The surface this antibody Fv covers has two neighbouring parts: a glycine- and proline-containing loop, flanked by acidic residues and lying beside a pair of strands, and a helix face where charged side chains surround a small nonpolar patch. It belongs to an HTH hxlR-type domain-containing protein from Halobacteria. All structures here are predicted, and every shift in binding is computed from them rather than measured.

Target: MRENERWQAKWHGLQDVLGPKWSVHVLRLLSDGPCGFNEIEGELDGLTAPMLSQRLKELRCHGFVERTVAETSPPTTSYSLTDQGERVAVHLRELESLVELRDRATEAGRVEDCLDTAAECRTEALADGCVTVGDGC

Starting Fv: VH: EVTLKESGPALVKPTQTLTLTCTFSGFSISSPNITFGWIRQPPGKALEWLANIDGLGKKTYNPSLKNRLTISKDTSKNQVVLTMTNMDPVDTATYYCARIVLRFFAVWGQGTMVTVSS VL: DIQMTQSPSSLSASVGDRVTITCLASEDVDFYLAWYQQKPGKAPKLLIYAADVLESGVPSRFSGSGSGTDYTLTISSLQPEDFATYYCQQSRTSSWTFGGGTKVEIK

Predicted complex (target, then binder):
Amino acid sequence: MRENERWQAKWHGLQDVLGPKWSVHVLRLLSDGPCGFNEIEGELDGLTAPMLSQRLKELRCHGFVERTVAETSPPTTSYSLTDQGERVAVHLRELESLVELRDRATEAGRVEDCLDTAAECRTEALADGCVTVGDGC
Amino acid sequence: EVTLKESGPALVKPTQTLTLTCTFSGFSISSPNITFGWIRQPPGKALEWLANIDGLGKKTYNPSLKNRLTISKDTSKNQVVLTMTNMDPVDTATYYCARIVLRFFAVWGQGTMVTVSS
Amino acid sequence: DIQMTQSPSSLSASVGDRVTITCLASEDVDFYLAWYQQKPGKAPKLLIYAADVLESGVPSRFSGSGSGTDYTLTISSLQPEDFATYYCQQSRTSSWTFGGGTKVEIK
């Protein structure tokens, strides 16, 4: 396989696993420790049970999450990161700490708004209009 | 952030059972699934891992001490408890509890010194 | 159990020196390697996890490297607050082990 085709194929696969809404959030939550289904659903506002079920299926199929029976009394089922899931989660947490992103909850965080704002906000308000969340942009 | 504080007796006689409690505070953490561990350090010596307990109560013990250790968690009291039986003078150490994130000891308590002597 | 051998057991260095500490594992620990700093009378503090990732708030003069069985902690320019004992730790298996420690002293 050509080198250029190899890294692109890898990223297509990564996008299939990490790209769906909530997939990264589930991995990030499980990095704090194992959780049951209801606990994950309760922690992630706006995540529906059918969507969580689908995300967990996908993450398990790709080898990032495993479902286990906890060694408690009585036994309970839970979801936890596999070794591969843990490796990904370390880097997700690193990214979380390294970057400042425009707040996606505001219209100012959308690319269309950022491009218009960047053209208008090249003054003293921002050094790079797409790098920080700020007033007047 | 979560903070942790160890408590227990400063002095234990040989053959007695040690019970240590780790109490955590600063509870902005909403998840009950946090993993905790215990580590000890004899004076002037290296760190030694003792036991872990995860959010679901799964327990893992240092194999060389497994028969002497019991770890448990009481989420209603925000406490993790370590029990170590048949104490011996060689068990004299500072005992730490810690929060575990992705198999690493991310946050440590200040430690509690336990001396085992007659 | 995976045995962790640190070297040196102690070293003396001056402020500004580049310091390296090595950790040799008896088996491949890949990724599951951490470094801790401990000052006298204090609890250990996580410096580096996953072999080479700095914990939040740790100065950039600290770095971790290595793979397989051989790992290194480097302090690029030693500062007065860096005189401490350093421990490596593996968590690859269900039995977690620490190195014997490396005491870094002022020359």

Numbering runs sequentially along each chain. Binder residues are marked VH or VL, and unmarked residues are the target's. At the start, VH N33, VH D54 and VH L56 cover the G33–C35 loop, while VH L102 and VL F31 meet the helix around V90. Salt bridges join VH R99 to D32, VH R103 to D83 and E86, and VL D30 to R87. Each candidate is built on and compared with the reference, the best design so far, and only improvements are carried forward.

The first candidate combines VH L56Y and VH V101K. The leucine rests against P34 and S78, and the valine grazes S31 and R93. According to the prediction, the pair makes the binder far worse at holding the target. No reliable pose emerges, so the contacts offer no explanation. A lysine near R93 could be repelled, or the tyrosine could fit poorly.

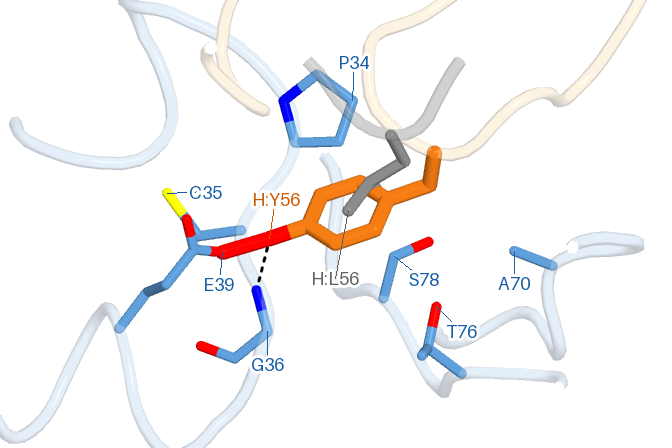
VH L56Y, with the old side chain in gray, the new one in orange, and target residues including P34, A70 and S78 in blue. In every panel, a dashed line is a polar contact in that particular model; the text follows the consensus of the predictions, so the two can differ.

VH T35P replaces a threonine that only brushes D32 and P34. The thing to know about this change is that it leaves the predicted interaction about where it was. Proline still skims D32. Nearby, VH N33, VH D54 and VH L56 give up contacts, while VH L56 reaches T68 and VH R99 hydrogen-bonds to the D32 backbone, so gains and losses may cancel.

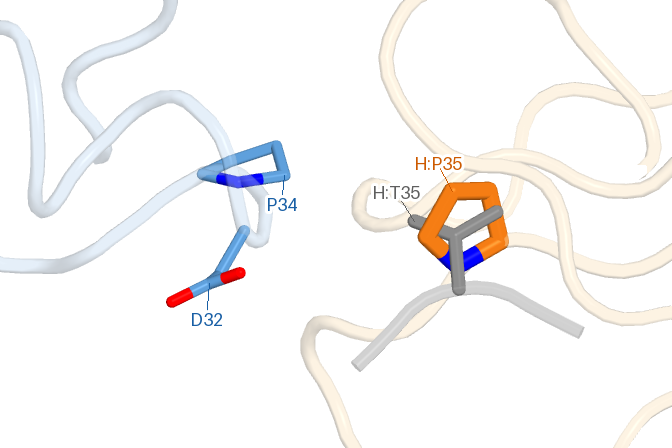
VH T35P beside target D32 and P34.

Next come VH L102Y and VL F31I. The leucine lies against S31, E86, A89 and V90, and the phenylalanine against E86, R87 and V90. Introduced into the reference, they produce a large loss in modelled binding. The binder can no longer be placed with confidence. Reshaping both side chains may spoil the fit around V90, though neither can be blamed individually.

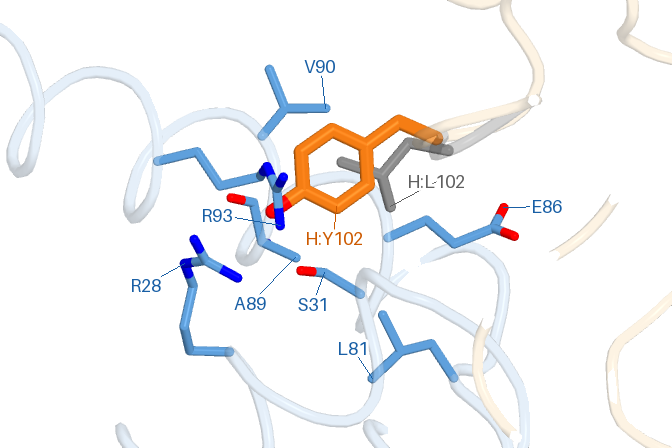
VH L102Y laid onto the earlier design's pose, among target residues including S31, E86, A89 and V90.

VH L56F puts an aromatic ring where leucine meets P34 and S78. Were the binder to take it on, the expected result would be better binding, so it enters the reference. Phenylalanine keeps those partners and adds C35 and A70, probably filling the space between loop and strands more completely. The earlier loss with tyrosine therefore seems to stem from its hydroxyl or the accompanying lysine, rather than from the ring.

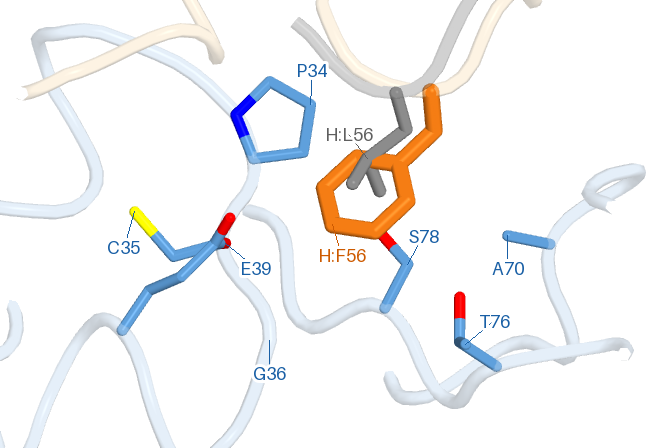
VH L56F with target P34, C35, A70 and S78.

VH N33Q is then paired with VL F31D. In this reference the asparagine touches P34 and hydrogen-bonds to E39, while the phenylalanine covers E86, R87 and V90. The prediction has this candidate holding the target far less well. There is no trustworthy pose to inspect, but a new carboxylate near E86 is a plausible liability.

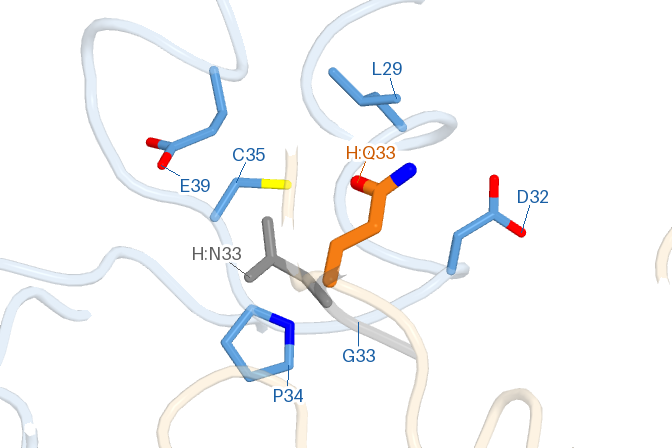
VH N33Q near target P34 and E39.

Another candidate takes VH N33Q alone, again replacing the asparagine that meets P34 and E39. What matters here is that the computed interaction is essentially unaltered. Glutamine settles against D32, G33 and C35 instead, apparently an even trade. That points to VL F31D, alone or in combination, as the source of the previous loss.

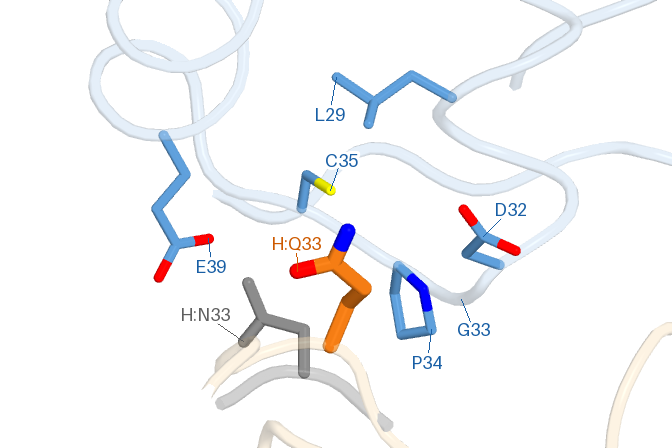
VH N33Q alongside target D32, G33, P34 and C35.

VH V101I enlarges the valine at the fringe of S31 and R93. Placed in the reference, it produces no net change in predicted binding. Isoleucine makes firmer contact with R93, but leaning on a flexible, charged side chain is probably worth little.

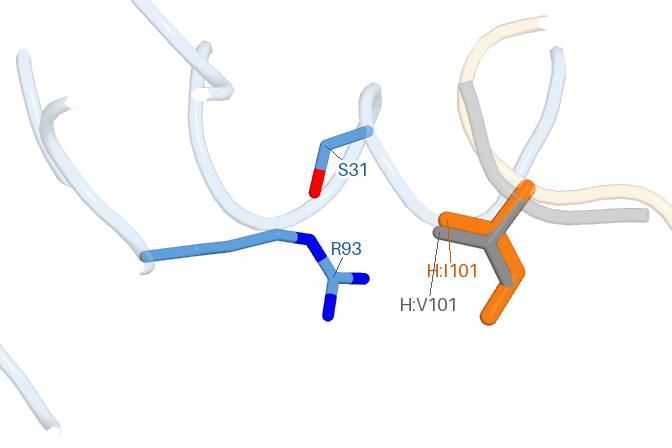
VH V101I with target S31 and R93.

VL F31N swaps the ring over E86, R87 and V90 for a small neutral amide. If the binder adopted it, modelled binding would stay about the same. Asparagine finds no lasting partner, but VL R92 gains a salt bridge to D83, which may compensate. The ring thus looks replaceable, and aspartate's charge becomes a likelier cause of the earlier trouble.

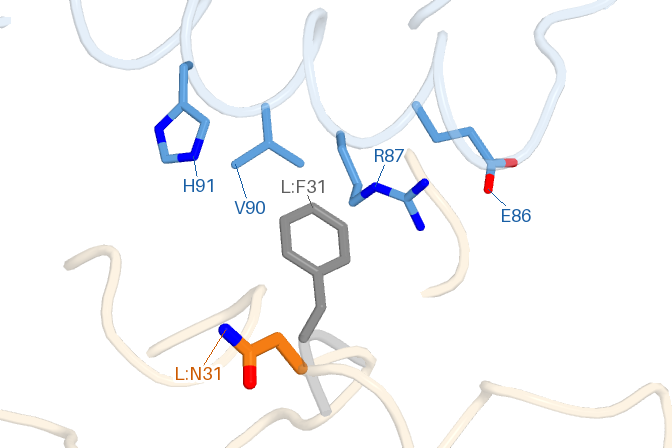
VL F31N facing target E86, R87, V90 and H91.

VH P32R changes a proline that scarcely reaches E39. By the prediction, it makes the binder better at holding the target, and it joins the reference. Arginine forms a salt bridge with E39. Its length and positive charge seem well suited to an acidic group that proline cannot pair with.

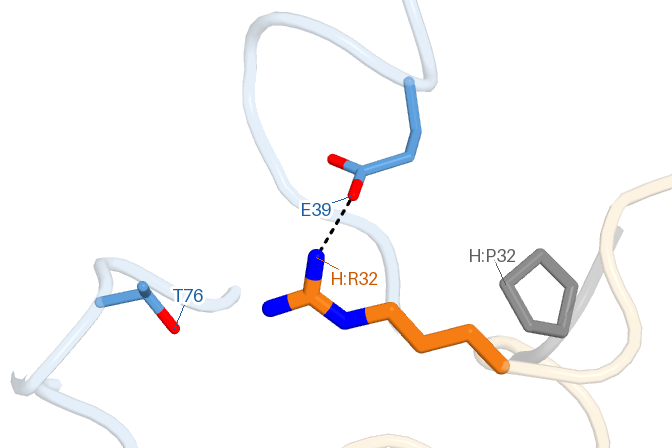
VH P32R with target E39 and T76.

VH L102F alters the leucine now seated against S31, E86 and V90. The point to take from this one is that it weakens the computed interaction. The ring keeps S31 and V90 and reaches A89 and R93, but leaves E86, and VL A50 comes off V90. Extra bulk here probably disturbs the close fit around that valine, which would also suit the earlier tyrosine result.

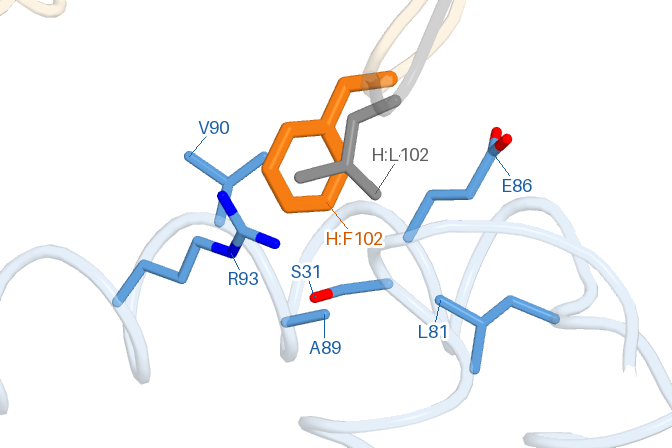
VH L102F among target S31, E86, A89, V90 and R93.

VH D54W exchanges the aspartate beside P34 for tryptophan. Added to the reference, it produces a steep drop in predicted binding. Despite its size, tryptophan makes no consistent contact with the target. It may not fit, or the aspartate may supply something it cannot.

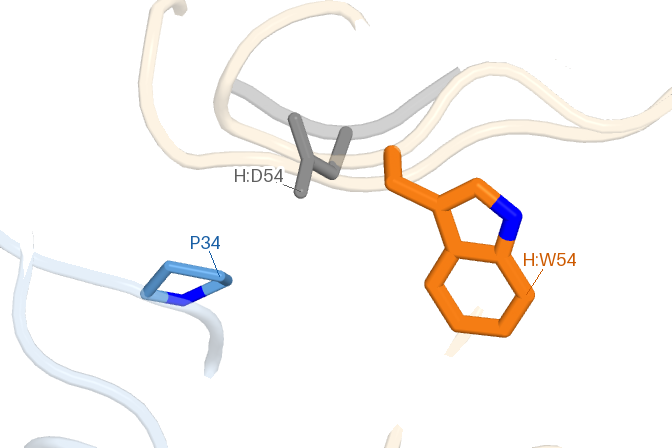
VH D54W next to target P34.

VH R99N and VL F31D arrive together, replacing the arginine paired with D32 and the ring on E86, R87 and V90. Were the binder to accept both, the expected result would be a loss of binding. Neither new residue engages the target steadily. The missing salt bridge and the acid near E86 could each contribute, and this candidate does not separate them.

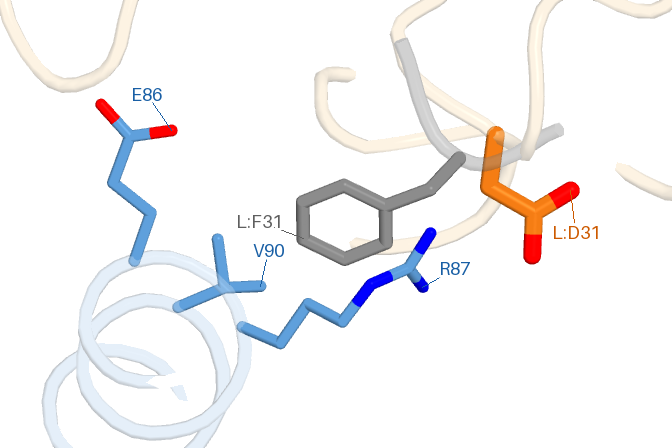
VL F31D opposite target E86, R87 and V90.

VH D54S puts a small polar residue in place of the aspartate touching P34. According to the prediction, this leaves the binder much worse at holding the target. Serine also loses P34, so bulk alone cannot explain both results at this position. Aspartate may help shape its own loop, though its modest target contact does not account for so large an effect.

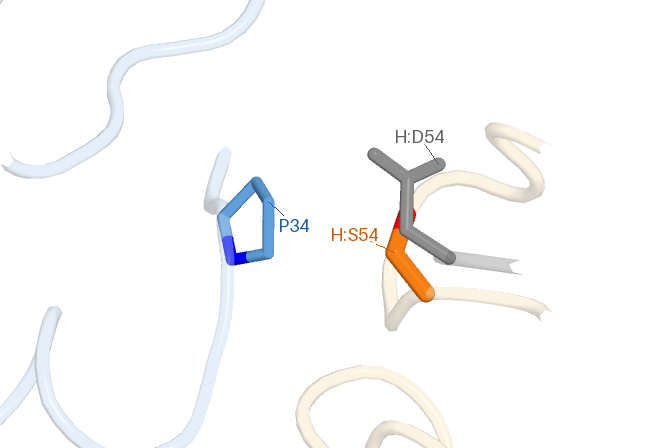
VH D54S next to target P34.

VH I29V comes with VH R32Y. The isoleucine contacts D32 and E43, and the arginine bridges to E39. The thing to note is that the pair leaves the modelled interaction roughly as it was. Valine only just reaches D32, and tyrosine has no stable partner. The contacts don't explain why losing the salt bridge costs so little, though the valine might offset it.

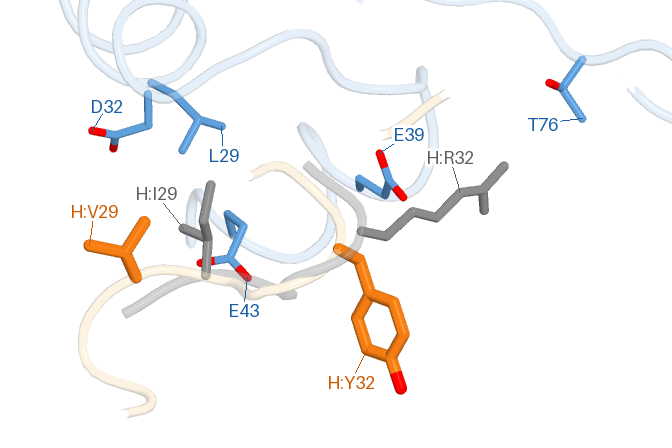
VH I29V and VH R32Y with target D32, E39 and E43.

VH T35V replaces the hydroxyl with a methyl group on a threonine that now just skims P34. Brought into the reference, it produces a gain in predicted binding and is kept. Valine makes only glancing contact with D32, G33 and P34. The benefit may be indirect, perhaps a less polar surface under the target loop that keeps the branched shape proline lacks.

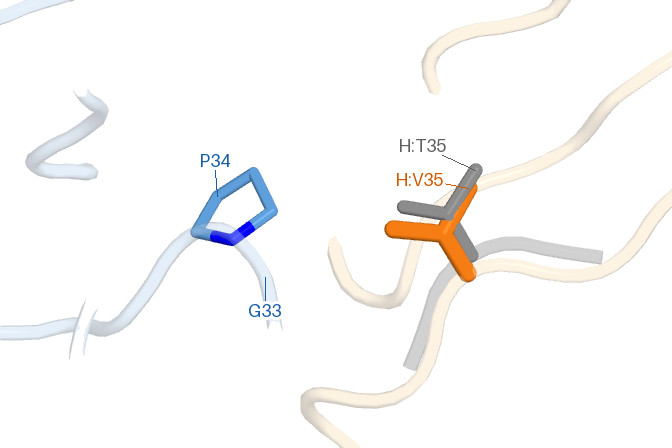
VH T35V beside target G33 and P34.

VH I29V is now combined with VH N33Q. Here the isoleucine rests on D32, while the asparagine touches C35 and hydrogen-bonds to the P34 backbone. Should the binder take on both, the computed result would be improved binding, and both are carried forward. Valine stays on D32. Glutamine lies along D32, G33 and C35 and hydrogen-bonds to the backbone of target L29 and G33, while VH L102 loses A89. The longer amide's reach may help, but glutamine alone was neutral earlier, so the credit belongs to the pair in this background.

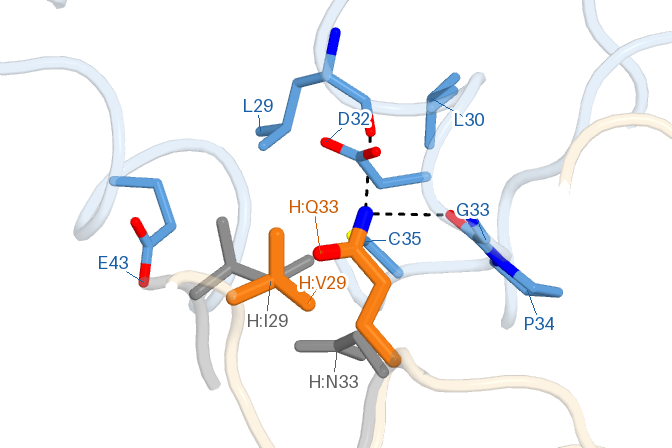
VH N33Q and VH I29V with target L29, D32, G33 and C35.

VH F56L restores leucine where the ring spans P34, C35, A70 and S78. The prediction says this makes the binder far worse at holding the target. Leucine retains P34, A70 and S78 but misses C35. Elsewhere VL F31 loses E86 and VH L102 regains A89, suggesting that the ring helps seat the whole Fv as well as filling its own site.

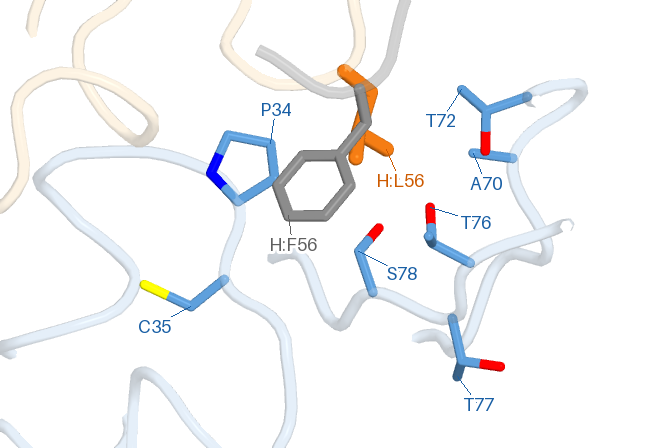
VH F56L with target P34, C35, A70 and S78.

The best design overall carries VH I29V, VH P32R, VH N33Q, VH T35V and VH L56F, with VL unchanged. It is predicted to bind far better than the start, with moderate confidence in the modelled interface.

Final Fv: VH: EVTLKESGPALVKPTQTLTLTCTFSGFSVSSRQIVFGWIRQPPGKALEWLANIDGFGKKTYNPSLKNRLTISKDTSKNQVVLTMTNMDPVDTATYYCARIVLRFFAVWGQGTMVTVSS VL: DIQMTQSPSSLSASVGDRVTITCLASEDVDFYLAWYQQKPGKAPKLLIYAADVLESGVPSRFSGSGSGTDYTLTISSLQPEDFATYYCQQSRTSSWTFGGGTKVEIK

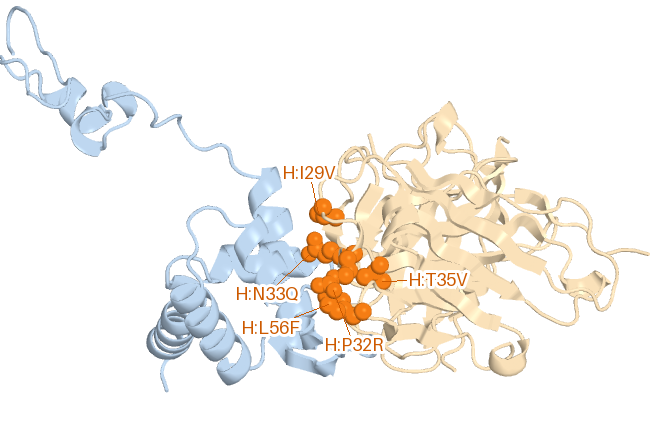
The final complex, with the target in pale blue, the binder in pale orange, and side chains that differ from the start as orange spheres.

For this target, the predictions favor close coverage of the D32–C35 stretch: phenylalanine at VH 56 between loop and strands, aspartate at VH 54, valine at VH 35, and glutamine at VH 33 reaching the backbone, together with valine at VH 29. They also favor complementary charges, with arginines at VH 32 and VH 99 facing E39 and D32, although the former can be replaced in at least one combination. The salt bridges from VH R103 and VL D30 persist but are untested.

On the helix, the predictions prefer leucine at VH 102 against V90, while VL 31 accepts phenylalanine or neutral asparagine. They argue against aromatic bulk at VH 102, tryptophan or serine at VH 54, a return to leucine at VH 56 and, on the evidence of paired changes only, a negative charge at VL 31 near E86.